# Fitting a minibinder to an N-acetylmuramidase family protein

How can one small protein suit a surface that is both oily and charged? This site, on an N-acetylmuramidase family protein from Xanthomonas oryzae, mixes leucines and aromatic rings with lysines and arginines. A binder has to cover nonpolar surface without stranding polar groups away from water or a partner.

Target sequence: MGLIRILYERHWFRKLTNPSKKQPSPYEATHPNICGPAYKRAKKNKKGEYVEKKTGNIVQEDDIYGSPGIHQYKRLLIAYKLNQEAALQSCSWGKFQIMGFNYKVAGFASVKEFTKAMSLSDAEHMKAFLKFAKSNPTLLEGLQNKDYEKIAEGHNGGSWRHINPDYATNIEKYYNDYTRTSKK

The starting binder has 70 residues, with four helices and a C-terminal tail.

Starting sequence: MKKLSKFEKENLKTLLKLGELILGEDAKNKKFYRIAKRVKDSNDAKKYREFMAILNKLNYDFHPADIYAI

Computed backbone of the complex, before any changes:
Amino acid sequence: MGLIRILYERHWFRKLTNPSKKQPSPYEATHPNICGPAYKRAKKNKKGEYVEKKTGNIVQEDDIYGSPGIHQYKRLLIAYKLNQEAALQSCSWGKFQIMGFNYKVAGFASVKEFTKAMSLSDAEHMKAFLKFAKSNPTLLEGLQNKDYEKIAEGHNGGSWRHINPDYATNIEKYYNDYTRTSKK
Amino acid sequence: MKKLSKFEKENLKTLLKLGELILGEDAKNKKFYRIAKRVKDSNDAKKYREFMAILNKLNYDFHPADIYAI
């Protein structure tokens, strides 16, 4: 298919482009919608307002993750013009949402090779995820025992049920889809 | 035939730029990017809506407010 799911993480772009611990990224002042504190997780209410899930506060559209797809791609392209490496590292990629800065753990020599592989096929997503899992004992144990709740815990930590109750189900679906299409 | 709006053209350009930046020359070998270029060249708003329906379907289980990265 060629298209890949991404989520742009502006606080990682801020961190990866700061010149030092003492100096903020130069892009925070000029591009606050793609460089700054972490986006808030929010959804529209029936009045059309964006309500942060964690607090119930009304928040601004530029400060939330927003819509999937083109909205995320536009953020990436803006960041890419400023710093190619940091932009690619600041997105999470594919079905398993592996951050670009984890490219070595996912088995790639560069973030550019990682993102290219994630754009090639769903099988590349699972291969990268399995390599990532080798560095995470809880996640590896879950995969070995087909314990999808332990898989979700290893992937997203112990609070996954509170934040995303469907997470274990989604991982199970992706794994079953992979084993079906990858059979010899 | 309804023509593509400025916004719709910009969105197709965004998708084509993404493919070029990530895949380089290999983008033209991927069905999704070939269709996006064909829709852009057609200047046909109906084809755009059909194409975007496919894109939205690929993201139907991906809700950014609910996804956590590793």

All structures and binding changes here come from computation, not from laboratory measurement. Each variant is made from the best design so far and compared with it.

## 1. Thr14Trp and Leu15Ser

What happens when helix 1 takes Thr14Trp and Leu15Ser together?

Result: Predicted binding is sharply reduced, and no reliable pose emerges. Both substitutions are dropped. In the starting design, Thr14 rests against the target's Tyr73, Lys74 and Leu77, and Leu15 against its Ile70 and Tyr73. Tryptophan may overcrowd this patch while serine leaves it uncovered, though their effects cannot be separated.

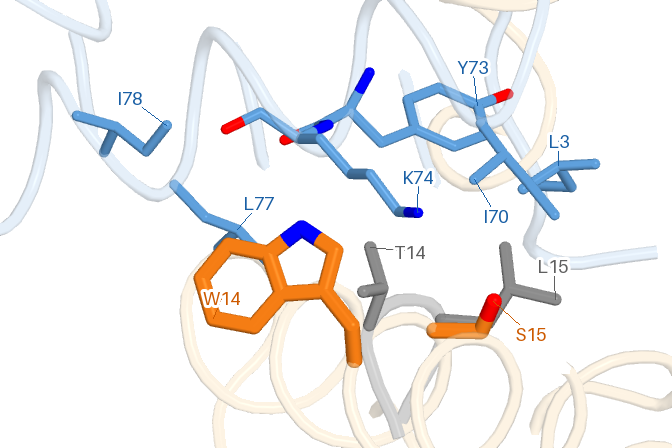
Thr14Trp and Leu15Ser are overlaid on the earlier pose near target Ile70, Tyr73, Lys74 and Leu77, with old side chains gray, new ones orange and target residues blue. Here and below, any dashes link polar atoms that lie close in one sampled model; some don't hold up in repeat predictions, and the text doesn't count them.

## 2. Leu18Trp and Tyr68Glu

How does the binder fare with Leu18Trp in helix 1 and Tyr68Glu in the tail?

Result: The modelled interface deteriorates greatly, so the starting design stays. Trp18 keeps leucine's contact with target Tyr73 and adds Leu76 and Trp93, but binder Ile22 loses its own contact with Trp93. Tyr68 hydrogen-bonds to target Arg41 and lies against Asn156 and Ile163, whereas Glu68 only grazes His155 and Tyr167. The larger ring may simply displace a neighbour while the tail loses a useful contact.

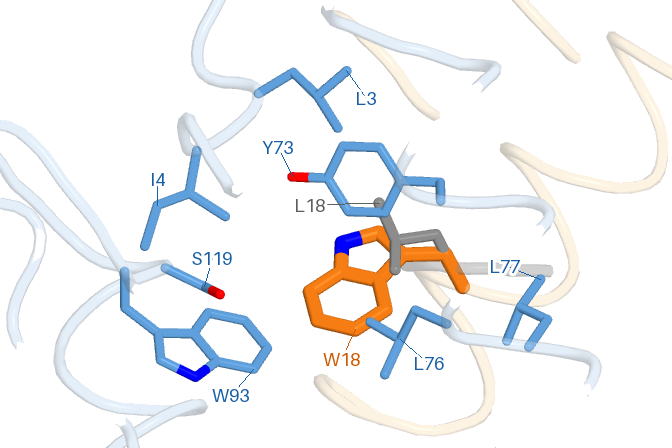
Leu18Trp is shown with target Tyr73, Leu76 and Trp93.

## 3. Leu21Ile, Tyr68Lys and Ile70Phe

What follows from combining Leu21Ile in helix 1 with Tyr68Lys and Ile70Phe in the tail?

Result: Predicted binding is improved, and all three substitutions are carried forward. Ile21 retains the contact with target Tyr80 and adds Leu77. Lys68 gives up target Arg41 but hydrogen-bonds through the backbone to His155 and Asn156. Phe70 keeps isoleucine's contacts, including target Ile98, Phe129 and Phe132, and also reaches Leu139. Fuller nonpolar packing is a plausible reason, but no single substitution can take the credit.

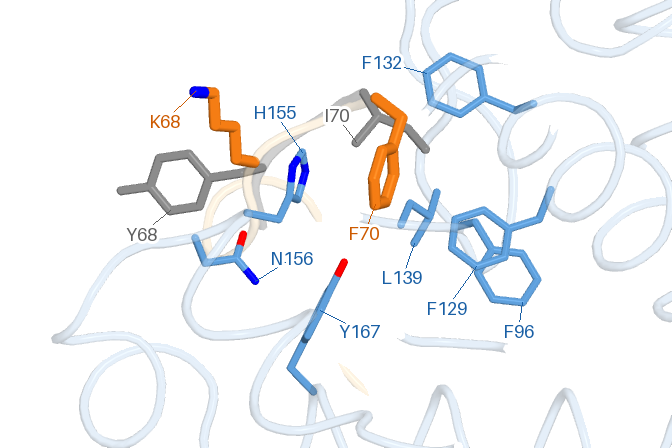
Ile70Phe and Tyr68Lys are shown with target Phe129, Phe132, Leu139, His155 and Asn156.

## 4. Ala65Asp and Phe70Gln

What do two polar substitutions in the tail, Ala65Asp and Phe70Gln, do?

Result: The modelled interface deteriorates, and neither is kept. Asp65 preserves a backbone hydrogen bond to target Arg41 but loses alanine's packing with Leu7 and Tyr65. Gln70 gains a hydrogen bond to the backbone of target His155 while leaving Ile98, Phe129 and Leu139. The new bond apparently does not repay the lost nonpolar contact.

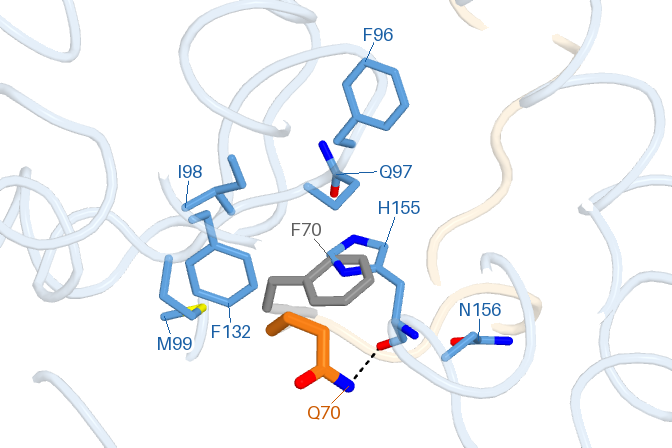
Phe70Gln is shown with target Gln97, Ile98, Phe132 and His155.

## 5. Ile22Glu and Phe70Met

What is the effect of Ile22Glu in helix 1 alongside Phe70Met in the tail?

Result: The variant has no dependable pose and greatly reduced predicted binding, so it is set aside. Ile22 normally sits against target Trp93 and Thr115, where a carboxylate could be costly to bury. Methionine remains nonpolar but lacks the ring that meets target Phe129 and Phe132. Either change could contribute.

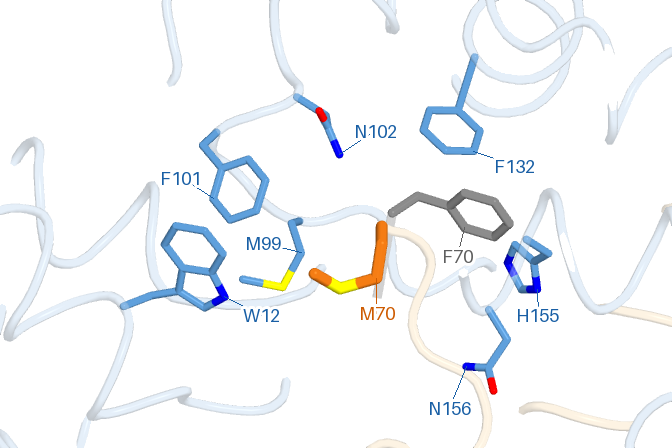
Phe70Met is shown with target Met99, Asn102, Phe132 and His155.

## 6. Leu55Phe and Asn59Pro

How does helix 4 respond to Leu55Phe and Asn59Pro?

Result: A large deterioration of the modelled interface rules out the pair. Phe55 keeps the contact with target Leu3 and adds Tyr73. However, Pro59 only brushes target Arg5, to which Asn59 hydrogen-bonds, and binder Asp61 and Phe62 also lose their contacts with that arginine. Proline has no backbone amide hydrogen and may distort the end of the helix.

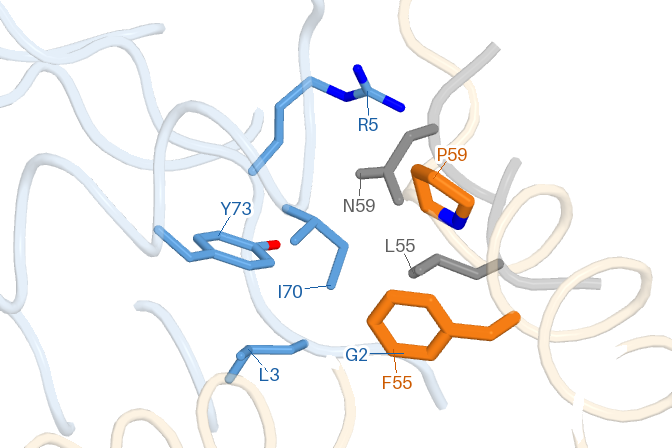
Leu55Phe and Asn59Pro are shown with target Leu3, Arg5 and Tyr73.

## 7. Asn59Leu and His63Gly

What comes of Asn59Leu in helix 4 together with His63Gly in the tail?

Result: The modelled interface improves, and this variant becomes the best design so far. Leu59 exchanges a hydrogen bond to target Arg5 for packing against Leu3, Arg5 and Gly69. His63 contacts target Gly66 and Pro68, while Gly63 instead makes backbone hydrogen bonds to Arg5 and Tyr174. Binder Asp61 loses its bonds to those same residues, so its salt bridge with Arg5 seems dispensable. Leucine may suit the nonpolar surroundings, and glycine's flexibility may let the backbone approach.

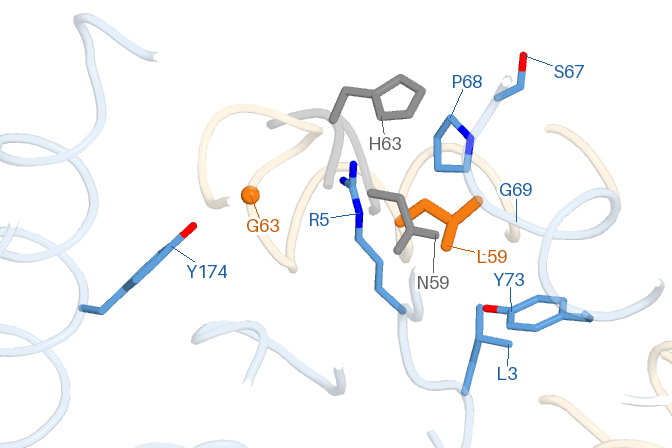
Asn59Leu and His63Gly are shown with target Leu3, Arg5, Gly69 and Tyr174.

## 8. Thr14Trp and Tyr33Ser

What if Thr14Trp is paired with Tyr33Ser in helix 3?

Result: Predicted binding is heavily reduced, with no trustworthy pose, and both are discarded. Serine removes the ring that rests on target Gly2. Tryptophan again replaces a small residue fitted among target Tyr73, Lys74 and Leu77. Both variants containing Trp14 lose their pose, which suggests limited room there, although neither tests it alone.

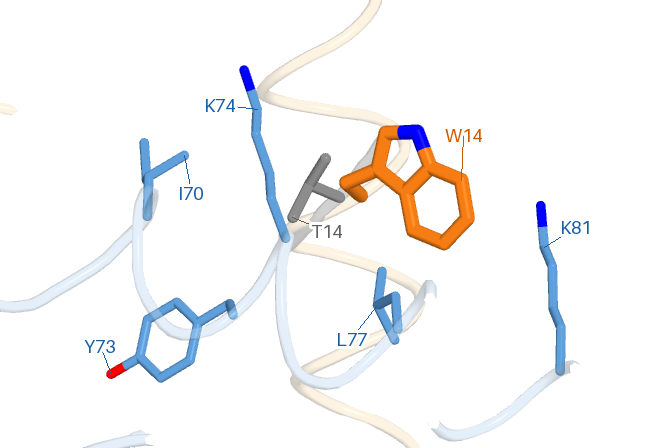
Thr14Trp is overlaid on the earlier pose beside target Tyr73, Lys74 and Leu77.

## 9. Phe7Trp, Asn11Leu and Phe32Glu

Where do Phe7Trp and Asn11Leu in helix 1, plus Phe32Glu in helix 3, leave the design?

Result: The modelled interface deteriorates severely and no convincing pose remains, so none is retained. Phe7 has only a glancing contact with target Lys74, but Asn11 hydrogen-bonds to it, which a leucine side chain cannot do. Phe32 covers target Met1 and Leu3, probably poor company for glutamate's charge.

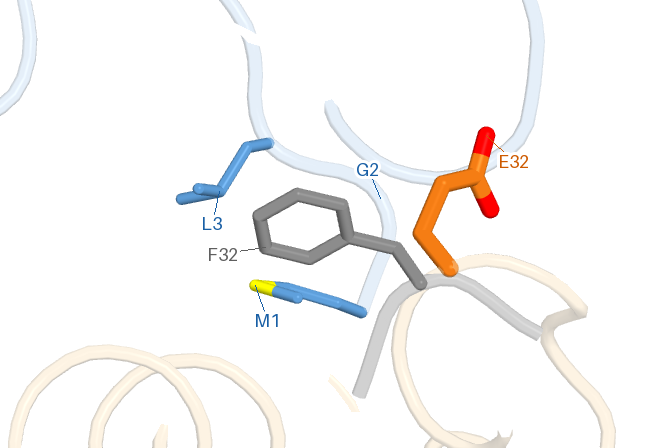
Phe32Glu is shown with target Met1, Gly2 and Leu3.

## 10. Ala69Leu and Phe70Ile

What changes when the tail ends with Ala69Leu and Phe70Ile?

Result: Predicted binding is essentially unchanged, and the best design so far stays. Like alanine, Leu69 only skims the target near Gln97. Phe70 by now has fewer partners, packing against target Phe132 and His155 and sharing a backbone hydrogen bond with Gln97. Ile70 trades these for Asn156. The tip of the tail therefore seems not to depend on one particular fit.

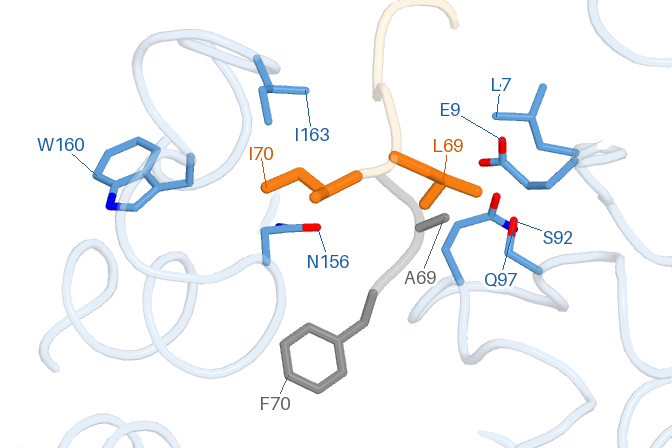
Phe70Ile and Ala69Leu are shown near target Gln97 and Asn156, with the old binder overlaid on the new pose.

## 11. Asn11Ile and Ile67Phe

How do Asn11Ile in helix 1 and Ile67Phe in the tail affect the complex?

Result: Predicted binding is strongly reduced, and the pair is left behind. Phe67 extends isoleucine's contacts with target Gln97 and Tyr167 to Phe96, Ile171 and Tyr174. Ile11 still touches target Ile70 but loses the hydrogen bond to Lys74, and binder Thr14 slips off Tyr73 and Lys74. Together with the Asn11Leu variant, this suggests that the polar side chain helps seat helix 1.

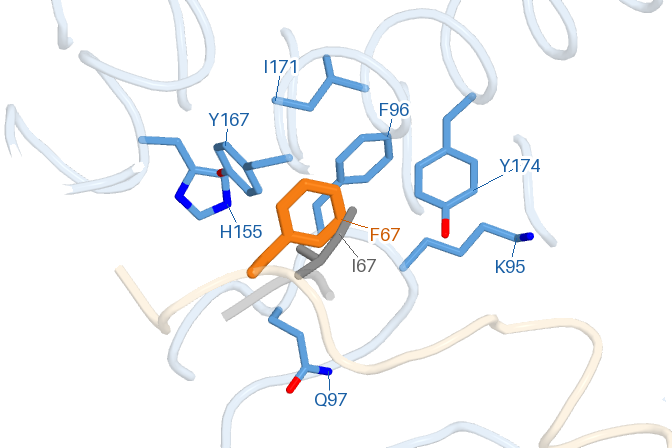
Ile67Phe is shown with target Phe96, Gln97, Tyr167, Ile171 and Tyr174.

## 12. Ile21Met and Leu23Asn

What do Ile21Met and Leu23Asn bring to helix 1?

Result: The modelled interface deteriorates substantially, so neither goes forward. The pose shifts, with Met21 keeping target Tyr80 but swapping Leu77 for Leu76 and Leu88. Asn23 scarcely reaches target Lys116 and Ser119, against which leucine packs, and binder Ile22 leaves Trp93 and Thr115. Leucine may be the better partner for the hydrocarbon stem of that lysine.

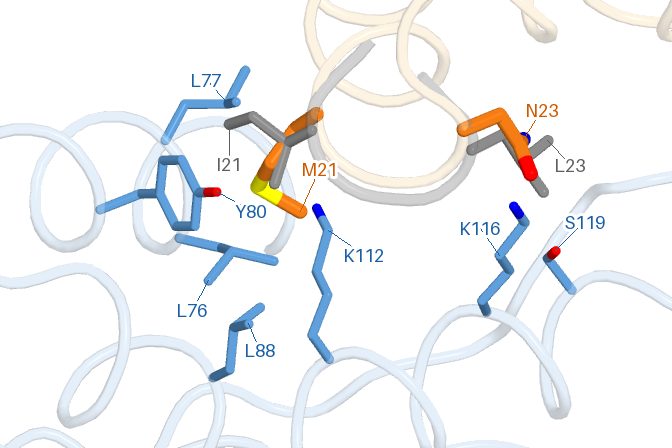
Ile21Met and Leu23Asn are shown with target Leu76, Tyr80, Leu88, Lys116 and Ser119.

## 13. Glu10Asp and Phe32Leu

What happens with Glu10Asp in helix 1 and Phe32Leu in helix 3?

Result: Predicted binding is reduced, and both are rejected. Asp10 forms a salt bridge with target Lys74, where Glu10 merely packs. Leu32, however, hardly meets target Met1 and Leu3 and loses the backbone hydrogen bond to Met1, while binder Tyr33 leaves Gly2. Given the Phe32Glu variant as well, position 32 may need the reach of an aromatic ring.

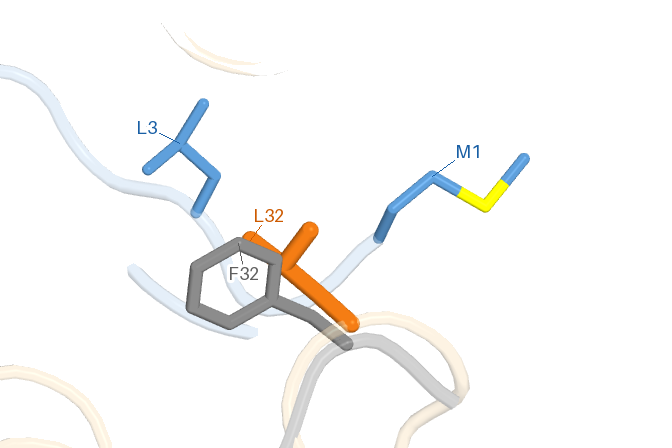
Phe32Leu is shown with target Met1 and Leu3.

## 14. Leu15Lys and Phe70Val

What is the outcome of Leu15Lys in helix 1 with Phe70Val in the tail?

Result: No credible pose is found and predicted binding is greatly reduced, so the variant is abandoned. Lysine puts a charge where Leu15 meets target Ile70 and Tyr73. Valine offers less surface than phenylalanine to target Phe132 and His155. Since the similar isoleucine is tolerated at binder position 70, and the Leu15Ser variant also loses its pose, position 15 is the likelier cause.

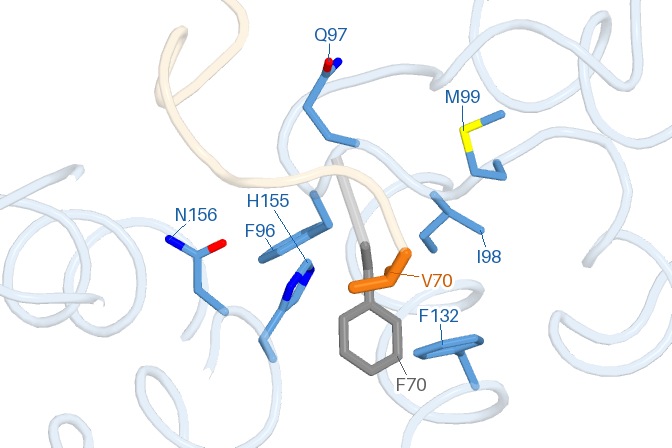
Phe70Val is shown with target Gln97, Phe132 and His155.

## 15. Met52Leu and Leu55Val

How much do the conservative substitutions Met52Leu and Leu55Val matter in helix 4?

Result: The modelled interface deteriorates drastically, leaving no reliable pose, and the original residues stay. Met52 contacts target Ile70, and Leu55 contacts both Leu3 and Ile70. The shorter replacements may fall short of these partners or disturb the binder's own packing, and valine is also less comfortable in a helix.

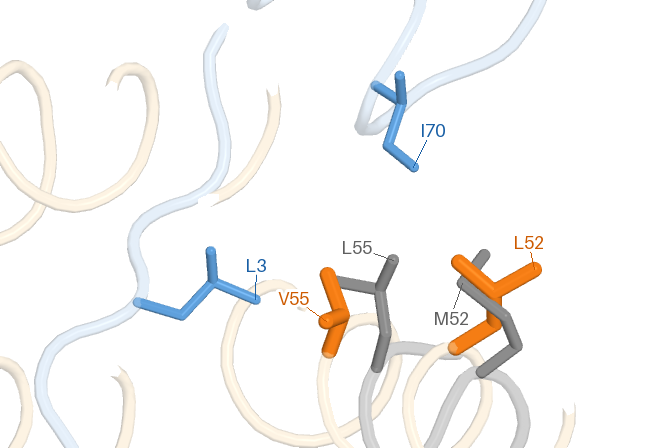
Leu55Val and Met52Leu are overlaid on the earlier pose beside target Leu3 and Ile70.

## 16. Ile22Leu and Ala69His

What results from Ile22Leu in helix 1 and Ala69His in the tail?

Result: Predicted binding is improved, and both substitutions are kept. Leu22 holds on to target Trp93 but lets go of Thr115. Ala69 only grazes the target around Gln97, whereas His69 rests on Ser67. The tail rearranges, and binder Phe62 gains a backbone hydrogen bond to target Lys95. These contacts do not reveal which substitution is responsible.

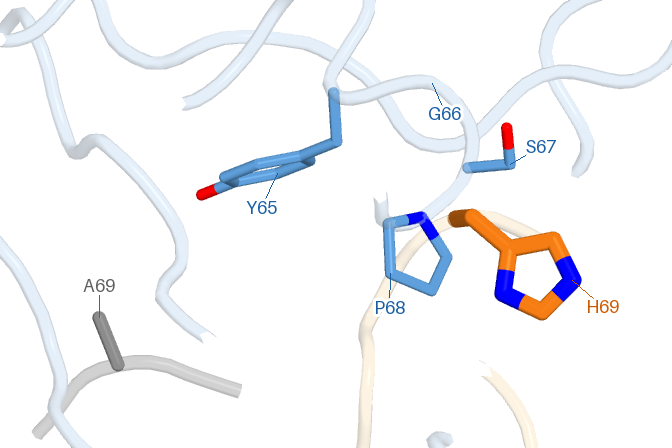
Ala69His is shown near target Tyr65, Gly66, Ser67 and Pro68, with the old binder overlaid on the new pose.

## The best design overall

Variant 16 is the best overall, with a confidently modelled interface and predicted binding much improved over the start. It carries Leu21Ile, Ile22Leu, Asn59Leu, His63Gly, Tyr68Lys, Ala69His and Ile70Phe.

Final sequence: MKKLSKFEKENLKTLLKLGEILLGEDAKNKKFYRIAKRVKDSNDAKKYREFMAILNKLLYDFGPADIKHF

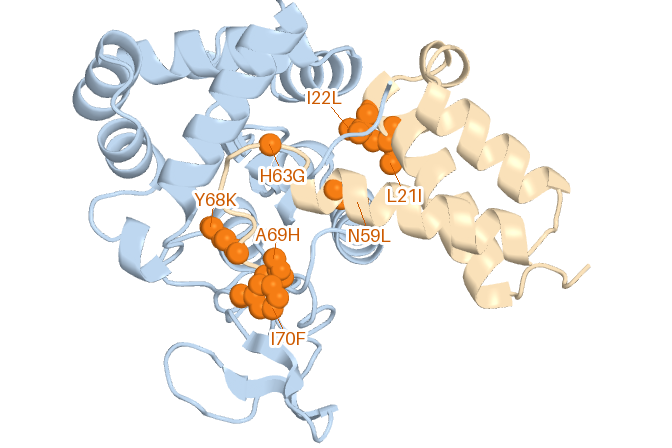
The whole final complex shows the target in pale blue, the binder in pale orange and the side chains that differ from the start as orange spheres.

## What this target wants from a binder

Because the substitutions come in groups, these preferences are inferences. Along helix 1, the predictions favor Asn11 bonded to target Lys74, a compact Thr14, and aliphatic residues at 15, 18, 21, 22 and 23. These cover target Ile70, Tyr73, Leu77, Tyr80, Trp93 and the stem of Lys116. Near the target's N-terminus, they favor aromatic Phe32 and Tyr33, with Leu55 and Leu59 against target Leu3. Binder Met52 adds cover for target Ile70.

In the tail, the favored design has a flexible Gly63, with Phe62 and Pro64 packed around target Lys95. Binder Asp66 pairs with target Arg41, and Lys68 with target Glu9. These tail contacts are less certain because they move between models: binder Phe70 finishes against target Lys43, having left its earlier aromatic pocket.

The predictions disfavor variants with tryptophan at binder position 14 or 18, polar or charged residues at 15, 22, 23 or 32, a nonpolar residue at 11, shorter side chains at 32, 52 and 55, or proline at 59. They favor preserving the fit of neighbouring residues over enlarging any single contact.